Nanobody design against a PTS EIIA type-1 domain

A histidine on a β-strand, set among nonpolar side chains and near a second histidine, distinguishes the site examined here. The target is a PTS EIIA type-1 domain-containing protein from Peptostreptococcaceae, possibly represented by a single domain, and the binder is a nanobody. All structures, and all reported gains, losses and ties, are computed estimates rather than measurements.

Target sequence: MFPIFKKKKKQEVITSCISGKIVPIEKVNDGVFSAKILGEGVGIYPHEEIVLSPCDGEIVSVMQETKHAIGIKTSNNMEILIHVGINTVSMKGLGFDIFVKEGDKVSKGDKLISFSRTLIKDNNLDDVVIMVVTNSDQFENIDFKTDIDEVSNDTIILSLDNK

Starting nanobody: QVQLVESGGGLVQAGGSLRLSCAASGFTYSNYAFAWYRQAPGKEREWVAAIRSGSDLTKYADSVKGRFTISRDNAKNTVYLQMNSLKPEDTAVYYCYVGFIFEYWGQGTQVTVSA

A model of the two together, with the target as the first chain:
């Protein structure tokens, strides 16, 4: 007798937005992100200079002047902040480009932000790329996979069952 | 546009109290944090306390835990830092900060705690 294939619970699958070394968000020494006041997350010390969309979704916020941060909302209402560097707003957009605007629909792998690691370093700033689920309290057991150390844009870093 | 206006700094004796205020405007996002940072002369800026928008979730640096209280008034879109049992080590410029996809800083307000 074959088991009945019930409709599978759809998993929310989030990949790394950039190739690099992943760490738990607590190891990002900024205060606000590392205290998790904005939600569960990770830091990725990048090997690349281009941020790709970690999922399908809609762009819900963009820092148009400073170009260092984007908010994405998935179909399951997960809100993901992607933030390049610490205090990089002080660079006033120098070395950053954004390729999307509020309201855009995006697919996994779409280009979001490019940035210059050299310019961030020259300004004595940390180039860690931060990914935070800003509505973490609406999801059970958010558990980012940080035990794998190195990630690429294809590496799944978060899988959640649908509510 | 985002605007952050701090007030309430001043000179106070050790053991005294001050209340800092930060009025915020110009954003509509629902998931952000207000935070207080401080910078003493010759030192790096350090985080002091944070409060999440729309909840009672607060976090404090160990050096101020139990003495400082962060709060907000949603009707006024204003964040407060109540500072009690002040020490000379608390002397610094205190900055209001809003974090989410943007990092906006106020101009700072000076707090001076005399021995």
């Amino acid at each position: 007798m074959f088991p009945i294939f019930k409709k599978k619970k759809k998993q929310e699958v989030i990949t790394s937005c950039i190739s690099g070394k992943i760490v738990p968000i607590e190891k990002v020494n900024d205060g606000v992100f590392s205290a998790k006041i904005l939600g569960e997350g990770v830091g990725i010390y990048p090997h690349e200079e281009i941020v790709l969309s970690p999922c399908d979704g809609e762009i819900v916020s963009v820092m148009q002047e400073t170009k260092h941060a984007i908010g994405i909302k998935t179909s399951n209402n997960m809100e993901i902040l992607i933030h390049v560097g610490i205090n990089t707003v002080s660079m006033k957009g120098l070395g950053f480009d954004i390729f999307v605007k509020e309201g855009d629909k995006v697919s996994k792998g779409d280009k979001l932000i490019s940035f210059s690691r050299t310019l961030i370093k020259d300004n004595n700033l940390d180039d860690v790329v931060i990914m935070v689920v800003t509505n973490s309290d609406q999801f059970e057991n958010i558990d980012f996979k940080t035990d794998i150390d190195e990630v690429s844009n294809d590496t799944i870093i978060l899988s959640l069952d649908n509510k | 546009q985002v605007q952050l206006v701090e007030s309430g700094g001043g000179l106070v004796q050790a053991g005294g109290s001050l209340r800092l205020s930060c009025a915020a405007s110009g954003f509509t996002y629902s998931n952000y944090a207000f935070a207080w940072y401080r910078q003493a002369p010759g030192k790096e800026r350090e985080w002091v306390a944070a409060i999440r928008s729309g909840s009672d979730l607060t976090k404090y640096a160990d050096s101020v835990k139990g003495r400082f209280t962060i709060s907000r008034d949603n009707a006024k879109n204003t964040v407060y830092l109540q500072m009690n049992s002040l020490k000379p080590e608390d002397t610094a410029v205190y900055y209001c900060y809003v974090g989410f996809i943007f990092e906006y800083w106020g101009q700072g307000t000076q707090v001076t705690v005399s021995a």

Numbering is sequential along each chain and follows no antibody scheme. Each candidate is made from the running best, initially the starting nanobody, and compared with it. Every swap is in the binder.

(1) Glycine in place of both Arg52 in CDR2 and Ile101 in CDR3 makes predicted binding weaker. Arg52 otherwise rests on target Ile37, hydrogen-bonds to the Thr134 backbone and forms a salt bridge with Asp137, while Ile101 lies against target Ser61, Met63, Ala69, Ile70 and Leu81. Glycine offers no side chain for either role, and the complex cannot be modelled reliably. The loss cannot be divided between the swaps.

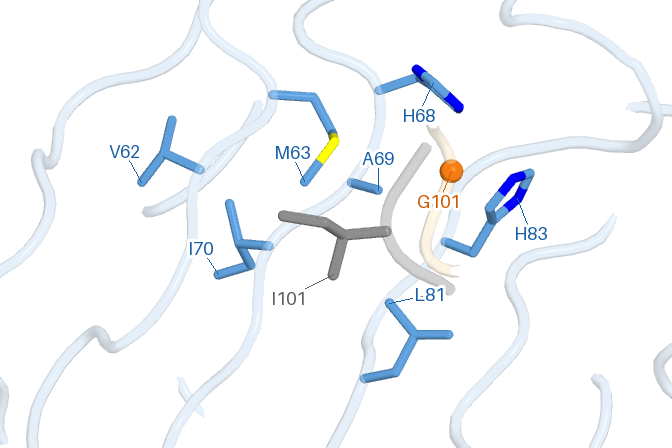
Glycine in place of Ile101 near target Met63, Ala69, Ile70 and Leu81, with the old side chain gray, the new residue orange and target residues blue. Only one of the repeated predictions is pictured each time, with dashes for its possible hydrogen bonds; the discussion ignores those that don't recur across predictions.

(2) With tryptophan in place of Leu57 in CDR2, predicted binding is about the same. Leucine meets target Ile37, and the broader indole also reaches Lys36 and Asp137. Binder Arg52 adds a hydrogen bond to the target's Lys36 backbone. The position apparently tolerates bulk without benefiting, so leucine stays.

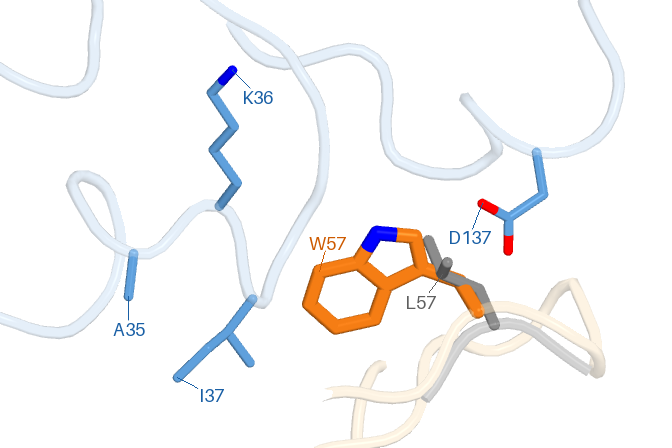
Tryptophan in place of Leu57 by target Lys36, Ile37 and Asp137, with the old binder laid onto the new pose.

(3) Leucine in place of Tyr29 in CDR1 is expected to reduce affinity. The tyrosine only grazes target Val62, yet without it the binder finds no dependable placement. So slight a contact does not explain the loss; the ring may help to shape its own loop.

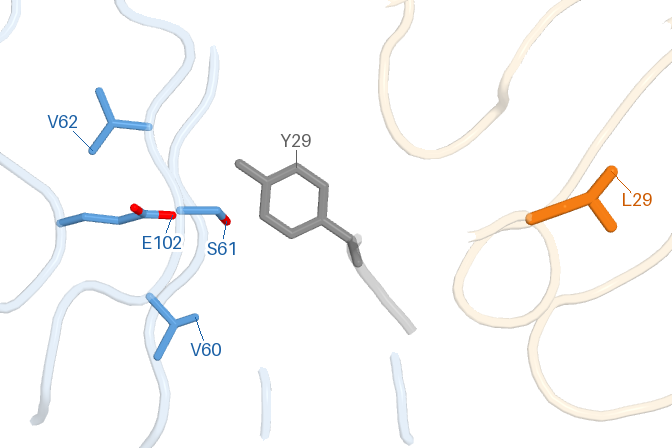
Leucine in place of Tyr29 near target Val62 and Glu102, with the variant laid onto the earlier pose.

(4) Threonine in place of Tyr97 and tyrosine in place of Phe102, both in CDR3, leave expected affinity essentially unchanged. The short threonine gives up the ring's contact with target Val32, and residue 102 trades packing against target Met63 for a faint touch on Val89. These losses seem tolerable in this setting, but the pair is not kept.

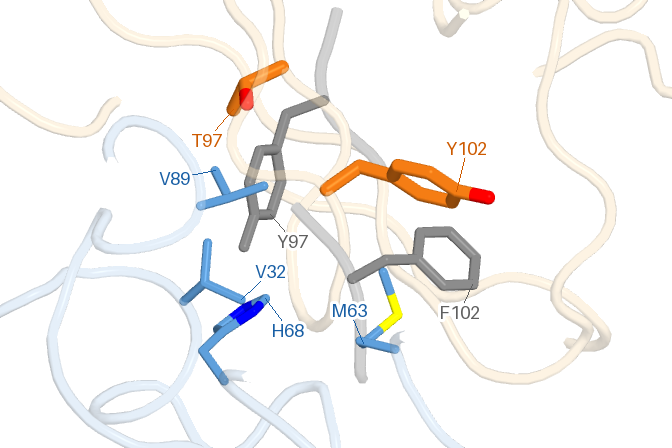
Threonine in place of Tyr97 and tyrosine in place of Phe102, with target Val32, Met63, His68 and Val89.

(5) A candidate with methionine in place of Tyr29 in CDR1 and proline in place of Lys59 in CDR2 is less likely to bind, by the model. No trustworthy pose emerges. Lys59 normally lies against target Ala35, and proline both shortens the side chain and constrains the backbone. The loss of the Tyr29 ring, unfavorable in candidate 3, could also be responsible.

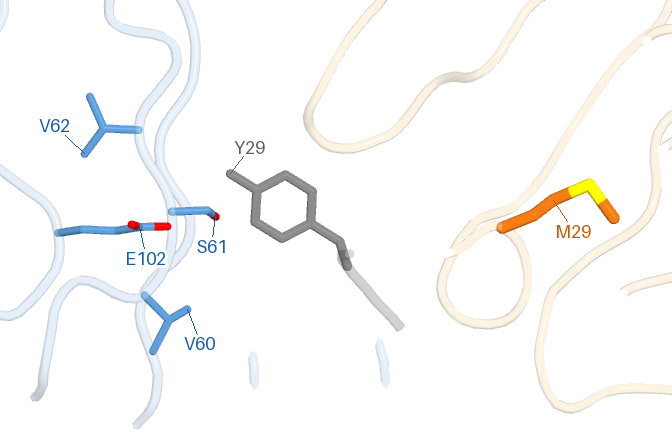
Methionine in place of Tyr29 near target Val62 and Glu102, with the variant laid onto the earlier pose.

(6) Methionine in place of Phe34 in CDR1, with leucine in place of Gly99 and glycine in place of Phe100 in CDR3, makes predicted binding much stronger. Leu99 presses against target Leu38, which glycine scarcely reaches, while Gly100 surrenders the phenyl ring's packing on target Leu81 and Thr134. Residue 34 has no stable target contact in either form. The binder shifts, bringing its Asn31 against target Glu79, Thr134 and Asn135. Moving nonpolar bulk one position along CDR3 may suit the surface better, although no swap is tested alone. All three enter the running best.

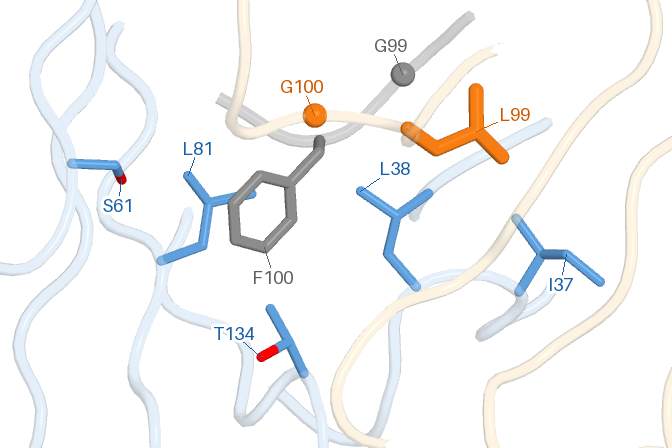
Leucine in place of Gly99 and glycine in place of Phe100, with target Ile37, Leu38, Leu81 and Thr134.

(7) Aspartate in place of Ser30 in CDR1 is expected to enhance affinity greatly. The serine brushes target Gln138, and the aspartate makes no lasting contact, so the effect is presumably indirect. The pose moves again and binder Asn31 loses its recent contacts. In exchange, framework Tyr37 hydrogen-bonds to the backbone of the target's Asp30 and packs against Val32, and framework Trp47 meets target Gly31, as in the starting complex. This candidate becomes the running best.

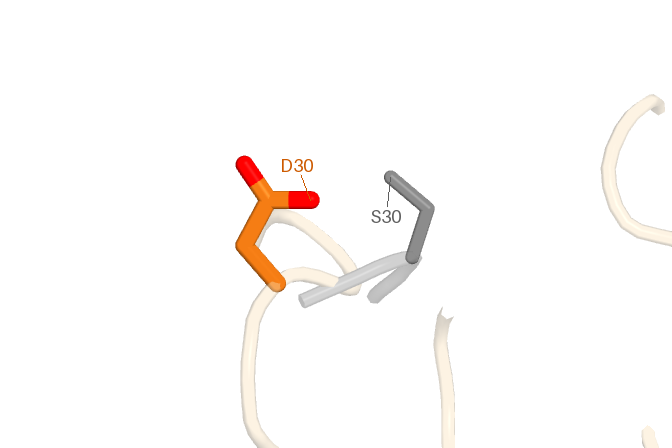
Aspartate in place of Ser30, with the old binder laid onto the new pose and no target residue close enough to draw.

(8) Three CDR3 swaps, asparagine in place of Tyr97, arginine in place of Leu99 and leucine in place of Gly100, make the binder far less likely to bind, by the model. Asn97 loses target Val32. Arg99 forms a salt bridge with the target's Asp30 and lies along Val32 and Phe33, but leaves Leu38, and Leu100 makes only glancing contacts. Binder Glu103 also loses its packing against target Met63 and His83. The new ion pair seems not to repay the lost packing, and the swaps are dropped.

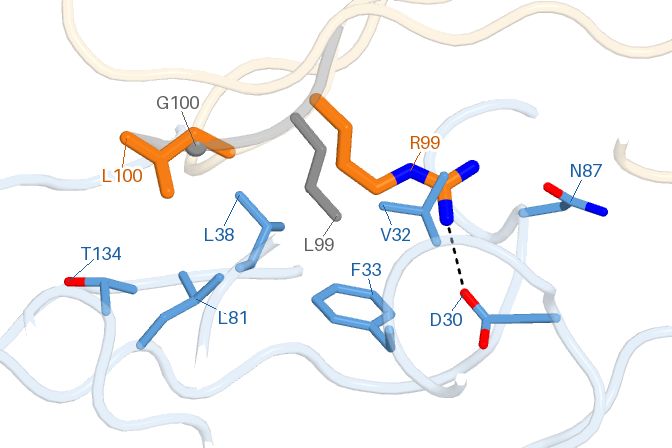
Arginine in place of Leu99 and leucine in place of Gly100, with target Asp30, Val32, Phe33, Leu38 and Leu81.

(9) Predicted binding is much weaker with glutamine in place of Asn31 in CDR1 and tryptophan in place of Leu99 in CDR3. Asn31 is only marginally in touch with the target, whereas Leu99 sits against target Phe33 and Leu38. A rigid indole may be too large there, but the candidate has no reliable pose and glutamine may share the blame.

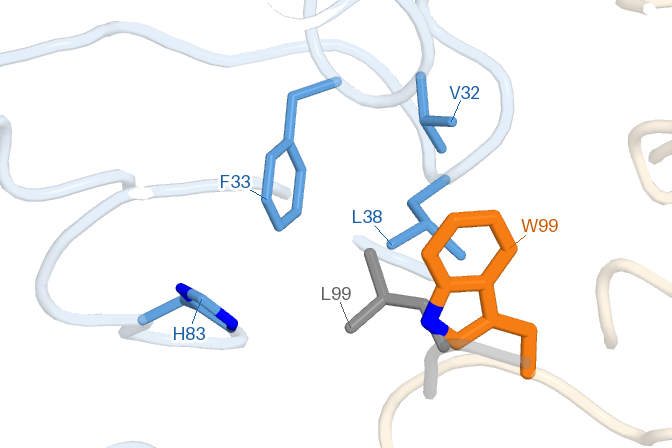
Tryptophan in place of Leu99, with target Val32, Phe33, Leu38 and His83.

(10) Threonine in place of Ser53 in CDR2 has no appreciable effect on predicted binding. Neither residue engages the target consistently, so the added methyl group probably has nothing to meet. Serine is retained.

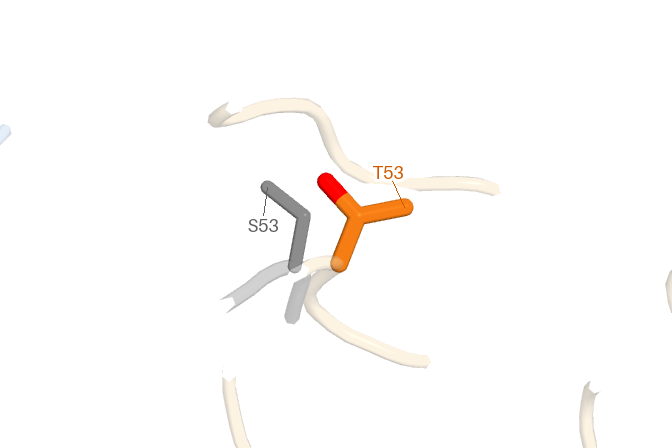
Threonine in place of Ser53, with no target residue close enough to draw.

(11) Glycine in place of Asn31 in CDR1 and isoleucine in place of Leu57 in CDR2 are together expected to reduce affinity sharply. Residue 31 loses a faint contact with target Glu79. Ile57 still meets target Ile37, though binder Lys59 no longer does. These small changes hardly account for the outcome; a looser CDR1 or a poorer fit of the β-branched isoleucine might contribute.

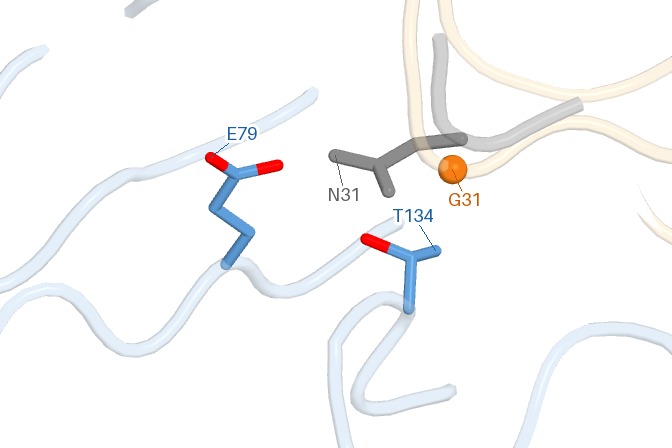
Glycine in place of Asn31, with target Glu79 and Thr134.

(12) With arginine in place of Tyr97 in CDR3, the nanobody is much less likely to bind, by the model. The contact with target Val32 disappears and the pose shifts. Binder Tyr37 loses its hydrogen bond to the target's Asp30 backbone, while binder Trp47 and Leu57 part from target Gly31 and Ile37. Since threonine is tolerated in candidate 4, albeit in an earlier design, a long charged chain beside the nonpolar valine may matter more than the missing ring.

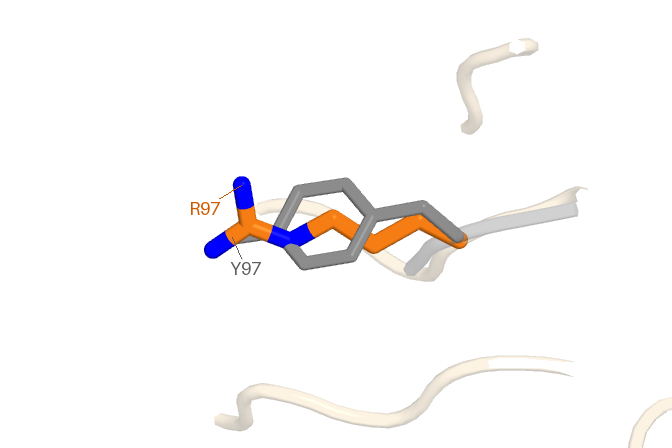
Arginine in place of Tyr97, with the old binder laid onto the new pose and no target residue close enough to draw.

(13) Aspartate in place of Asn31 in CDR1 and threonine in place of Ser55 in CDR2 give stronger predicted binding. The contacts do not explain it. Asp31 brings a negative charge close to target Glu79, normally a repulsive arrangement, and residue 55 has no persistent target contact before or after. Both swaps are carried forward, with neither individually credited.

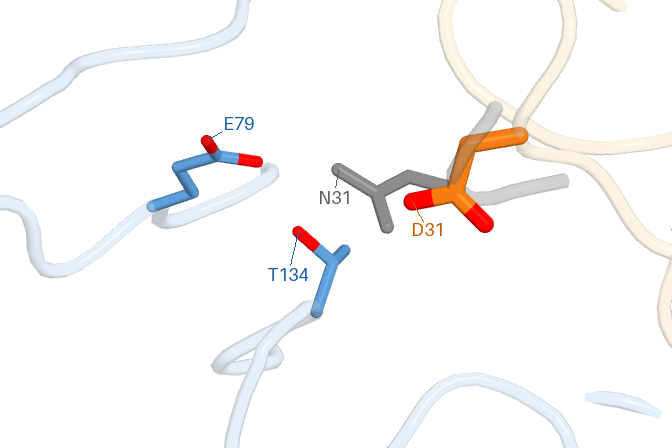
Aspartate in place of Asn31, with target Glu79 and Thr134.

(14) Methionine in place of Leu99 in CDR3 leaves the binder about as likely to bind, by the model. Leucine here covers target Val32, Phe33 and Leu38. Methionine relinquishes Val32 but extends to Met63, Leu81 and His83. Either aliphatic chain seems to suit this largely nonpolar surface, and the running best keeps leucine.

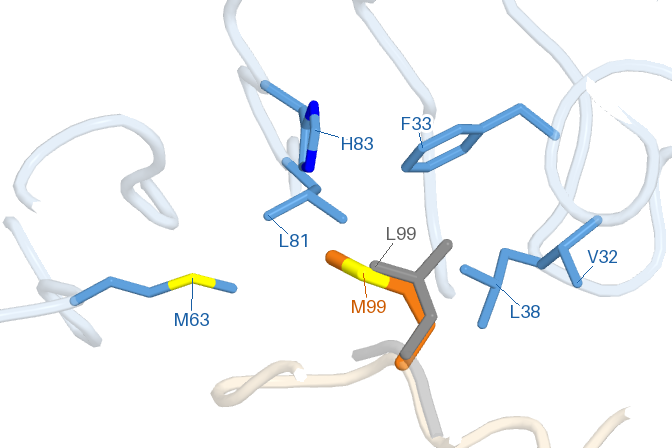
Methionine in place of Leu99 among target Val32, Phe33, Leu38, Met63, Leu81 and His83.

(15) Tryptophan in place of Lys59 in CDR2, with lysine in place of Tyr97 and isoleucine in place of Glu103 in CDR3, yields far weaker predicted binding. No credible pose remains. In the running best, Lys59 lies along target Ala35 and Ile37, Tyr97 covers Val32, and Glu103 hydrogen-bonds to target His68 and His83. Isoleucine cannot form those bonds, and lysine again puts a positive charge at position 97, but the effects are not separable.

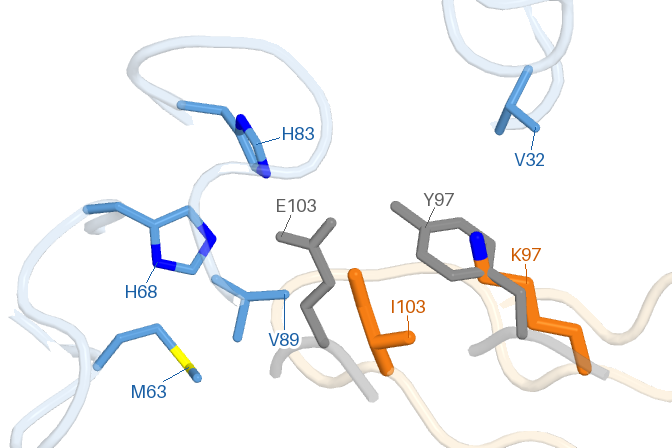
Isoleucine in place of Glu103 and lysine in place of Tyr97, with target Val32, His68, His83 and Val89.

(16) Glycine in place of Arg52 in CDR2 is expected to reduce affinity substantially. In this design the arginine hydrogen-bonds to the backbone of target Ile37, Leu38 and Thr134 and packs against Ile37 and Leu38. Glycine retains only a trace of contact with Ile37. The swap is isolated here, unlike in candidate 1, and suggests that arginine's reach and hydrogen-bond donors anchor the binder to these target loops.

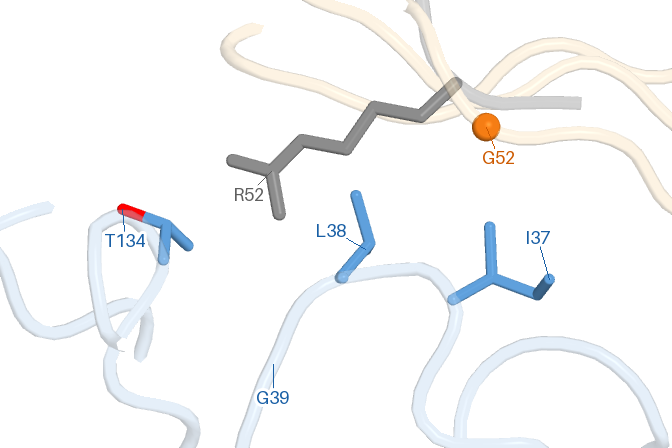
Glycine in place of Arg52, with target Ile37, Leu38, Gly39 and Thr134.

The best design overall is candidate 13, which carries Asp30, Asp31, Met34, Thr55, Leu99 and Gly100. Its interface is modelled with confidence, and its predicted binding is much stronger than that of the starting nanobody.

Final nanobody: QVQLVESGGGLVQAGGSLRLSCAASGFTYDDYAMAWYRQAPGKEREWVAAIRSGTDLTKYADSVKGRFTISRDNAKNTVYLQMNSLKPEDTAVYYCYVLGIFEYWGQGTQVTVSA

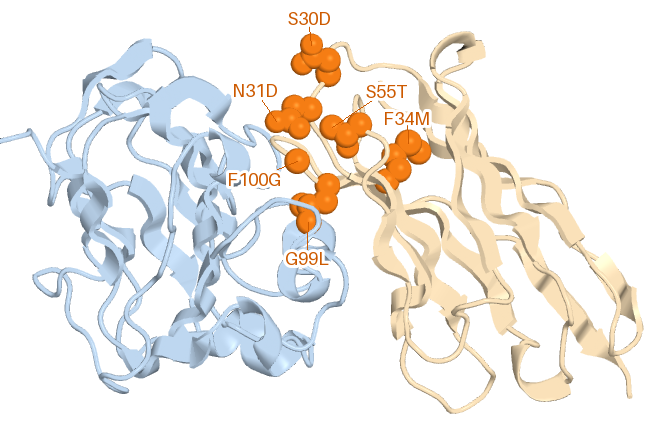
The final complex, with the target pale blue, the binder pale orange and side chains that differ from the start as orange spheres.

The predictions favor a binder that covers the target's nonpolar Val32, Phe33, Ile37 and Leu38 while hydrogen-bonding to the adjacent backbone. On the binder, this means arginine at 52, tyrosine at 97, and leucine or methionine at 99 beside glycine at 100, supported by framework Tyr37 and Trp47. Glu103 supplies a polar partner for the target histidines, though it is never tested alone. Aspartate at binder position 30 is favored without a direct contact, as is the Asp31 and Thr55 pair, while tryptophan at 57 and threonine at 53 add nothing evident.

The predictions argue most directly against glycine at 52, arginine at 97 and leucine for the Tyr29 ring. Arginine or tryptophan at 99, and proline or tryptophan at 59, also warrant caution, although each appears only in combination with other swaps.